How do you get a small helical protein to sit on a surface crowded with arginines? Their side chains are long, flexible and costly to pull out of water, and each presents both a charged tip and a greasy stem. That was the problem at this site on an ArsC family reductase from Alphaproteobacteria, approached with a 73-residue minibinder.

Target sequence: MIILFGLKNCDRCRKARKWLDHTGTDYQFVDVRDQGIEGDLIDRWIDAVGWEALLNRRGTTWRGLDEEVRQAVDAQSARDLMMAHPALVKRPIWDLGTRIVVGFDDSMKALIGAQEVQA

Starting binder: QDFEAGLSPADRAVVARMRAFGDRYAGDSERGERELERVIEEAVALENRLKKESSRRAEGVIDTFDEMLEKLQ

Predicted starting complex, target first:
């Protein structure tokens, strides 16, 4: 079972879900703004991909933080920030059971398609 | 979409400028990123104003900005 984490109104998440629906792939979508991000969950993602790869620094939520907070960001504060502000997490996040991967593009489609065949 | 209902004309214009920016630089991430500064300040200011009144509207701004960034790719 693929678990797809993201935000329901995120365009990349919508595209990923549409692609999964079209290919008939079974998955569960979790909106992290609705559910929240608990410590065990964020730690699982950080362990898999690293906090720097997970942290979304492009959006308005990052830009709205105090400059001191942004400049001092580290592993612990990034974790706390992403739990407090789900929009700071890059999305979608794919939990494939054995692996966590982030994003959605043609390379991701190929990776997910290969994983589904192996299952 | 629903978050735009009830926005002031000035606030709705900020949302429209974000969408227009995304359309203007669609598929042109290099130029879009160079020009992004113009829209960032007003988007952040709008989000901050709205979250004092409505988390749903502030979330709408966040999502619209992200959608704009996505179009640049």

All structures and binding changes here were computed, and none was measured. Each variant was built on the running best, initially the starting binder. Residues belong to the binder unless labelled as the target's.

The first variant, Glu59→Asp, shortened a helix 3 side chain that lay against target Arg33 and formed a salt bridge with it. The change was predicted to boost binding and became the running best. Asp59 kept both interactions, while Val44 gained contact with target Gly64 and Glu70 stopped packing against target Arg12. The shorter acid may have held the same bridge with less flexibility to give up.

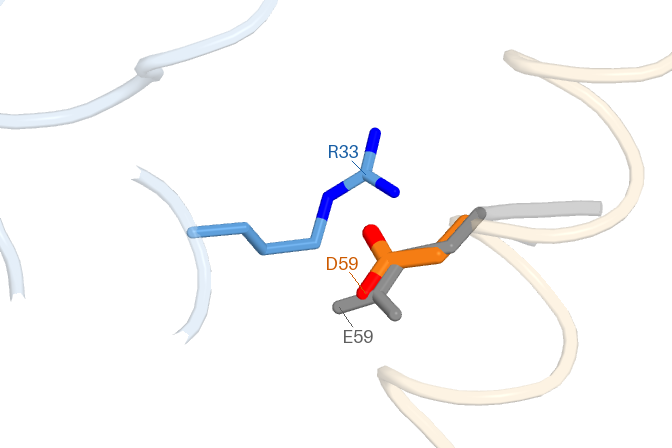
Glu59→Asp beside target Arg33, with the old side chain gray, the new one orange and the target blue. Only one of the repeated predictions is pictured each time, with dashes for its possible hydrogen bonds; the text follows the consensus of the predictions, so the two can differ.

Asp59→Gln replaced that partner of target Arg33 with a longer, neutral amide. Predicted affinity was far lower. No reliable bound arrangement emerged, plausibly because an amide can hydrogen-bond to arginine but cannot balance its charge.

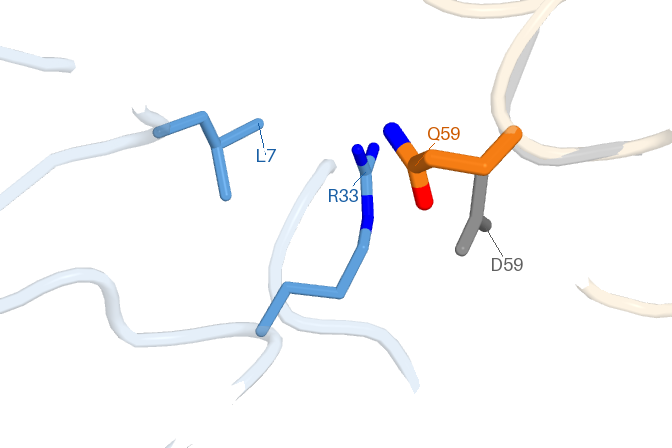
Asp59→Gln laid onto the earlier pose, with target Leu7 and Arg33.

Leu36→Ala trimmed a helix 2 residue that grazed target Arg63, while Asp59→Asn altered the acid facing target Arg33. The pair was predicted to diminish binding sharply, and the binder could not be placed with confidence. Asparagine is about the size of aspartate, which pointed to charge again, though Ala36 may have contributed.

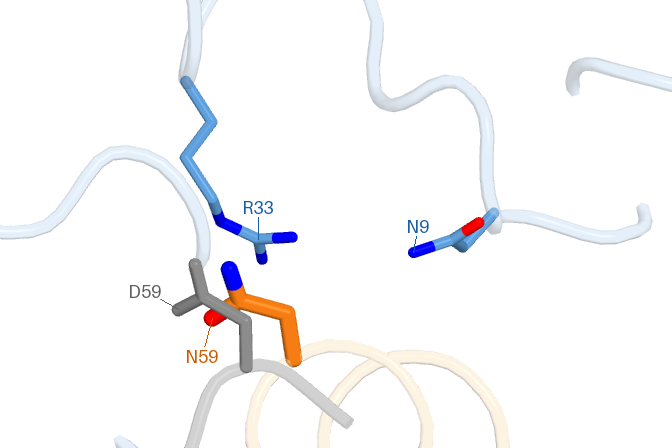
Asp59→Asn with target Asn9 and Arg33.

Next, Glu47→Asn changed a helix 2 residue hydrogen-bonded to target Thr60, and Asp59→His put a ring in place of the acid bridging target Arg33. This was predicted to be strongly deleterious. There was no dependable complex to inspect. A mostly neutral histidine would lose the bridge, but the two effects could not be separated.

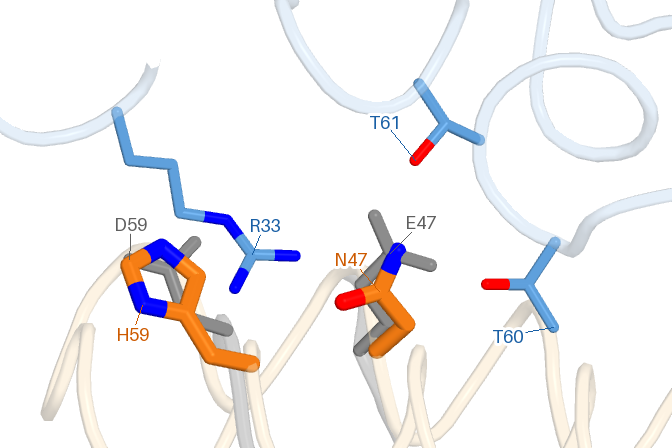
Glu47→Asn and Asp59→His with target Arg33, Thr60 and Thr61.

Glu33→Trp in helix 2 and Asp59→Tyr put aromatics where acids had paired with target Arg58 and Arg33, respectively. Predicted affinity was much lower, and the docking was uncertain. Rings can stack on arginine, but that apparently could not replace the charge pairing.

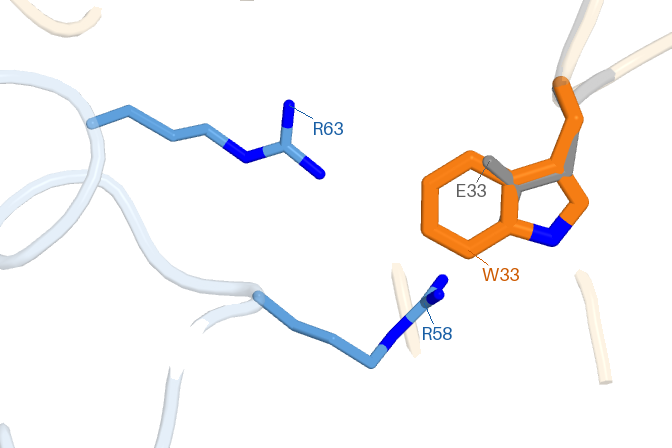
Glu33→Trp superimposed on the earlier pose, with target Arg58 and Arg63.

Glu33→Asp shortened the partner of target Arg58. It came with Glu70→Pro, at a helix 3 position that bridged to target Arg12 and lay near target Asp11. Together they were predicted to diminish binding greatly, leaving no credible placement. Proline removes the charge and disrupts helical hydrogen bonding, and Asp33 may also have lacked reach.

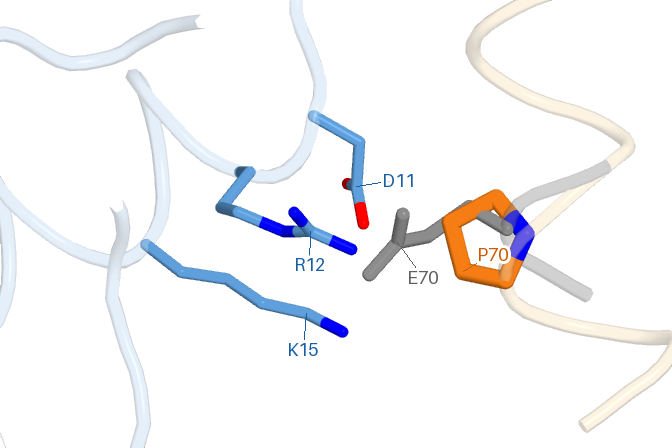
Glu70→Pro laid onto the earlier pose, with target Asp11, Arg12 and Lys15.

Phe65→Leu and Asp66→Glu changed neighbors in helix 3. The ring had rested on target Gly59 and Thr60, and the acid had paired with target Arg91. The variant was predicted to be highly deleterious. Its binding geometry was unresolved, so either lost ring surface or a displaced carboxylate could have been responsible.

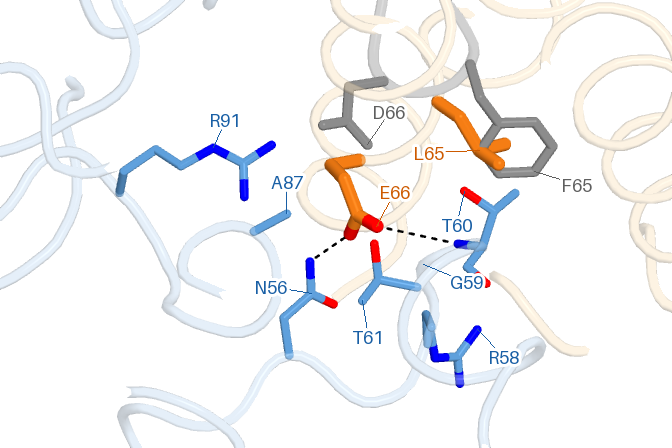
Phe65→Leu and Asp66→Glu among target residues including Gly59, Thr60 and Arg91.

Ile40→Tyr enlarged a helix 2 residue that leaned on target Arg63. Predicted affinity came out far lower, with no convincing complex. The likely trouble was crowding, since a rigid ring needs more room than isoleucine.

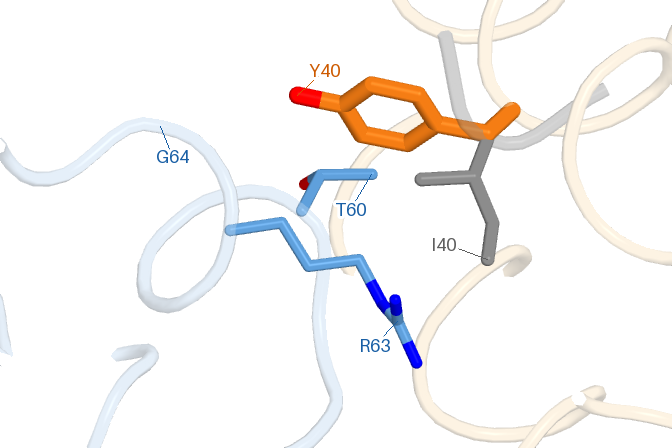
Ile40→Tyr with target Thr60, Arg63 and Gly64.

Glu47→Gly changed the hydrogen-bond partner of target Thr60. Alongside it, Asp63→Ala replaced a helix 3 acid that bridged to target Arg33 and both touched and hydrogen-bonded to target Asn9. The combination was predicted to diminish binding severely, and no trustworthy structure resulted. Lost polar contacts and a helix loosened by glycine were both possible causes.

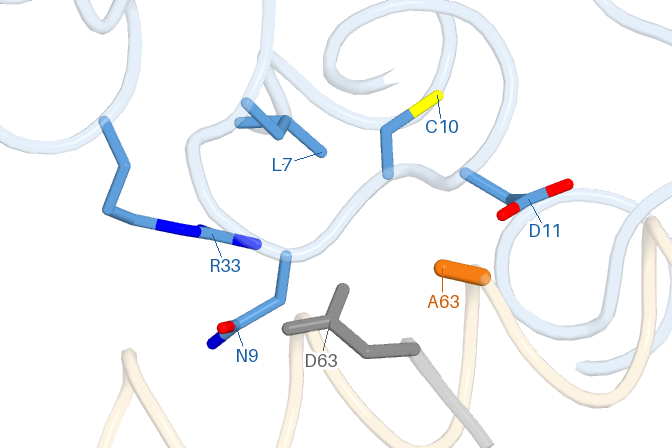
Asp63→Ala among target residues including Asn9 and Arg33.

Val44→Gln altered a helix 2 residue nestled against target Thr60, Arg63 and Gly64. Predicted affinity was much lower. Gln44 still touched target Thr60 and hydrogen-bonded to its backbone, but left the other two. Glu67 and Glu70 picked up packing on target Asp11 and Arg12, respectively, the former bringing like charges together, and Asp63 lost its hydrogen bond to target Asn9. The new bond apparently did not repay the loss of a compact nonpolar fit.

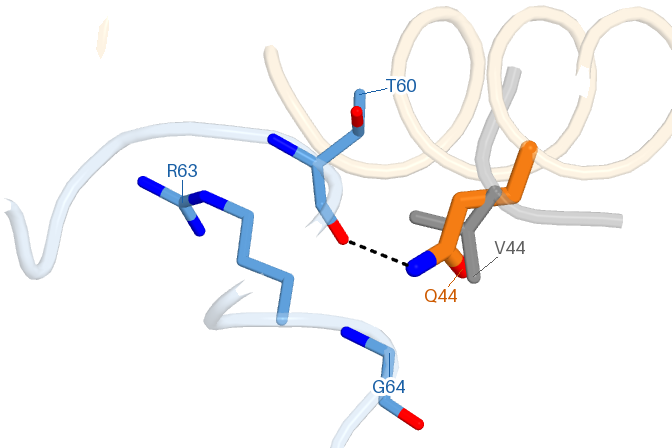
Val44→Gln with target Thr60, Arg63 and Gly64.

Phe65→Leu was then made alone, replacing the ring on target Gly59 and Thr60. It was predicted to be strongly deleterious even with Asp66 intact. No well-defined complex appeared. Glycine leaves the target's backbone exposed, and a flat ring probably covered it better than a branched chain could.

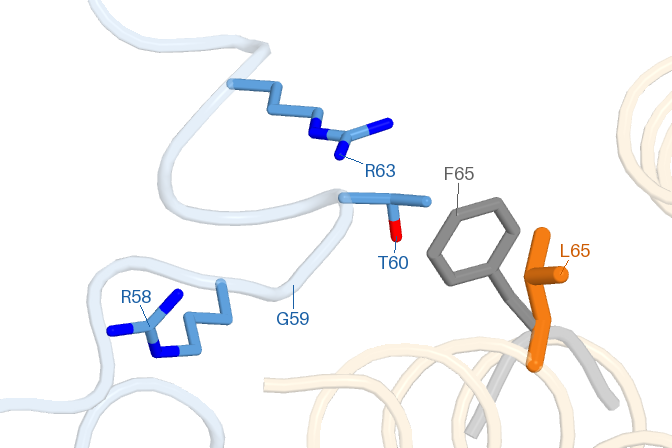
Phe65→Leu with target Arg58, Gly59, Thr60 and Arg63.

Leu69→Tyr changed the helix 3 residue lying against target Arg58. Predicted affinity was lower. Tyr69 kept that contact, but the hydrogen bond from Asp63 to target Asn9 disappeared, suggesting that the larger side chain nudged the helix.

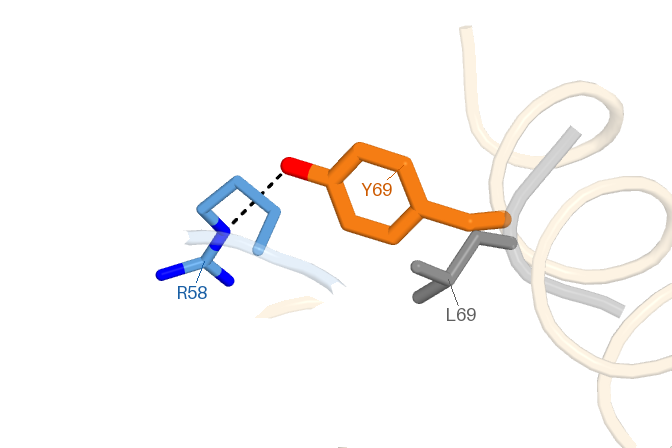
Leu69→Tyr with target Arg58.

Ile40→Trp changed the residue against target Arg63, while Ile62→Gln replaced a helix 3 residue that only brushed target Arg33, Thr60, Thr61 and Ala87. The pair was predicted to diminish binding greatly, with no reliable docking. Crowding at position 40 would fit the tyrosine result, although a polar residue at 62 could also have disturbed packing.

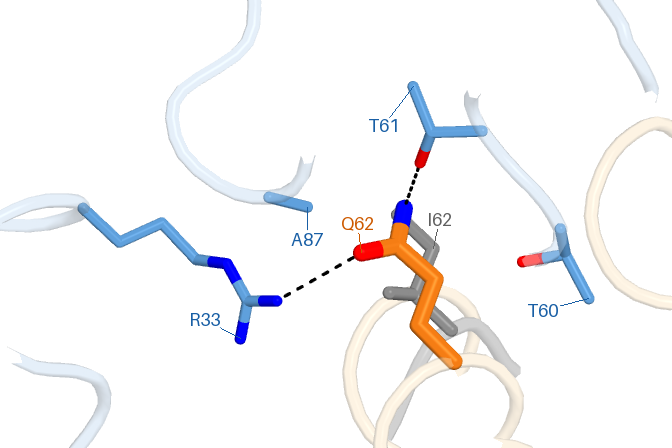
Ile62→Gln with target Arg33, Thr60, Thr61 and Ala87.

Asp63→Leu exchanged the acid engaging target Asn9 and Arg33 for a similarly branched hydrocarbon. Predicted affinity was far lower, and the binder's position was uncertain. Leucine can make neither a hydrogen bond nor a salt bridge, so this spot probably needed its polar group.

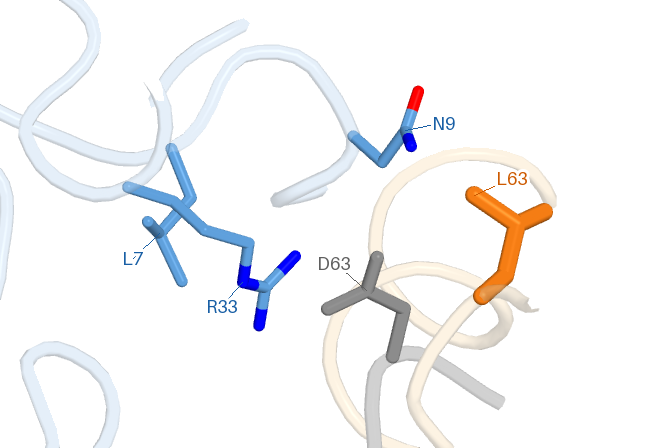
Asp63→Leu overlaid on the earlier pose, with target Leu7, Asn9 and Arg33.

Asp66→Arg reversed the charge that paired with target Arg91. The change was predicted to be severely deleterious. No confident complex remained, as might be expected if a bulky cation faced another arginine.

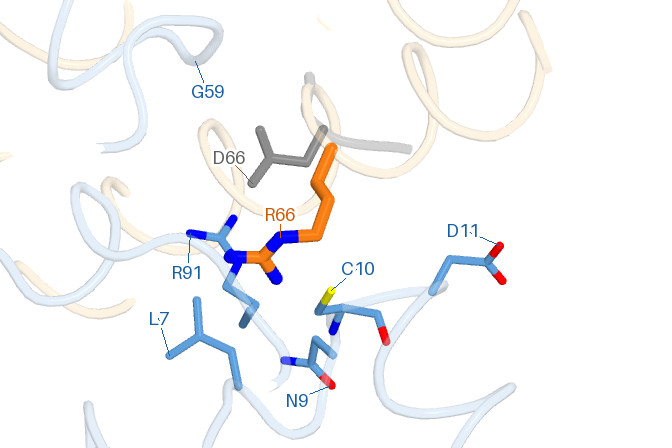
Asp66→Arg laid onto the earlier pose, among target residues including Asn9, Asp11 and Arg91.

Ile62→Val trimmed the residue skimming target Arg33, Thr60, Thr61 and Ala87, and Leu69→Tyr again changed the one against target Arg58. The variant was predicted to diminish binding. Both positions kept their contacts, but Asp63 lost its hydrogen bond to target Asn9 and Glu67 approached the like-charged target Asp11. This resembled Tyr69 alone, so valine offered no evident rescue.

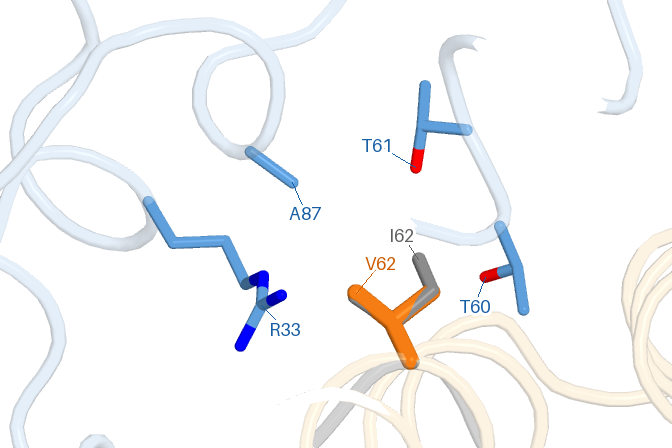
Ile62→Val with target Arg33, Thr60, Thr61 and Ala87.

Ile40→Ala cut the side chain resting on target Arg63 down to a methyl group. Predicted affinity was far higher, and this became the running best, with Asp59 retained. Ala40 still met target Arg63, and Val44 lost contact with target Gly64, so the contacts alone did not explain the gain. Relief of crowding would fit both this result and those with aromatics here.

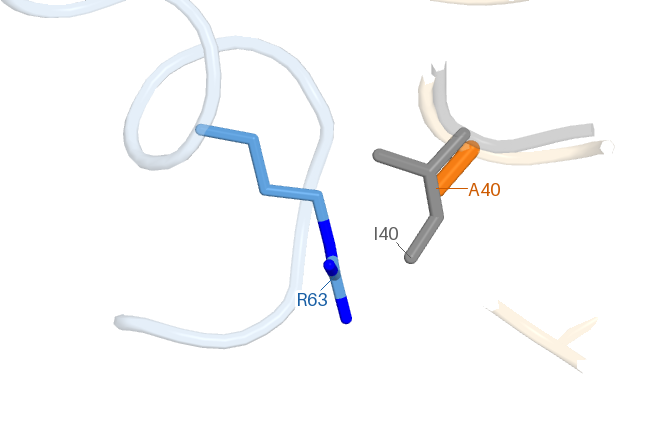
Ile40→Ala with target Arg63.

On that background, Glu47→Ala replaced the acid hydrogen-bonded to target Thr60. It was predicted to be roughly neutral and was not kept. Ala47 only grazed that threonine, and Glu70 lost its salt bridge to target Arg12. Neither interaction seemed to contribute much on balance.

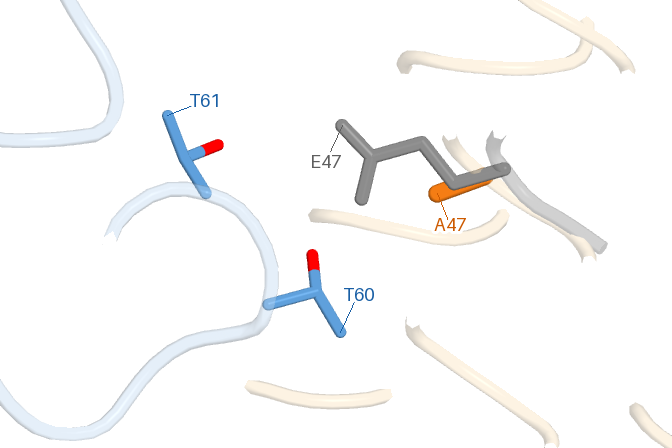
Glu47→Ala with target Thr60 and Thr61.

Glu47→Ala, again at the contact with target Thr60, was combined with Glu67→Arg, at a helix 3 acid close to target Asp11. The pair was predicted to be beneficial and became the running best. Ala47 again just brushed the threonine. Arg67 lay against target Asp11 and hydrogen-bonded to the backbone of target Asn9, though it also came near the like-charged target Arg14. Glu70 gained a hydrogen bond to the backbone of target Arg12. Because Ala47 alone was neutral, the gain probably came from Arg67, which replaced repulsion between acids with a complementary contact.

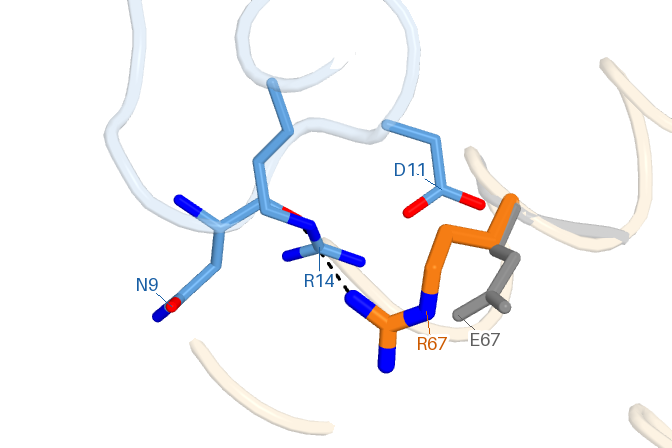
Glu67→Arg with target Asn9, Asp11 and Arg14.

The best design overall carried Ile40→Ala, Glu47→Ala, Glu59→Asp and Glu67→Arg. Its predicted affinity was far higher than that of the starting binder, and its interface was modelled with confidence.

Final binder: QDFEAGLSPADRAVVARMRAFGDRYAGDSERGERELERVAEEAVALANRLKKESSRRADGVIDTFDRMLEKLQ

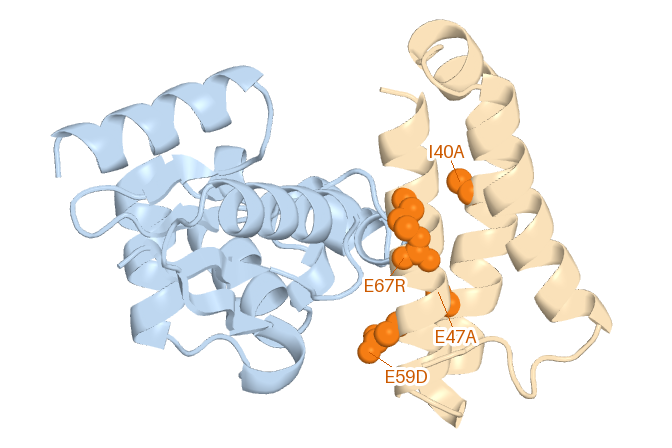
The final complex, with the target pale blue, the binder pale orange and side chains that differ from the start as orange spheres.

For this target, the predictions favored acids along helix 3 facing the arginines: Asp59 and Asp63 at target Arg33, and Asp66 at target Arg91. Aspartate beat glutamate at 59, and every variant that removed one of these charges fared far worse. Glu33 and Glu70 ended up paired with target Arg58 and Lys15, respectively, although neither was changed alone. Charge had to be matched locally, since position 67, beside target Asp11, appeared to prefer arginine.

Between the charges, the predictions favored a close nonpolar fit: alanine at 40 and valine at 44 against target Arg63, phenylalanine at 65 over target Gly59 and Thr60, and leucine over tyrosine at 69. Position 47 tolerated alanine. The things to avoid were bulk at 40, a long polar side chain at 44, loss of the ring at 65, and neutral or positive replacements for the central aspartates.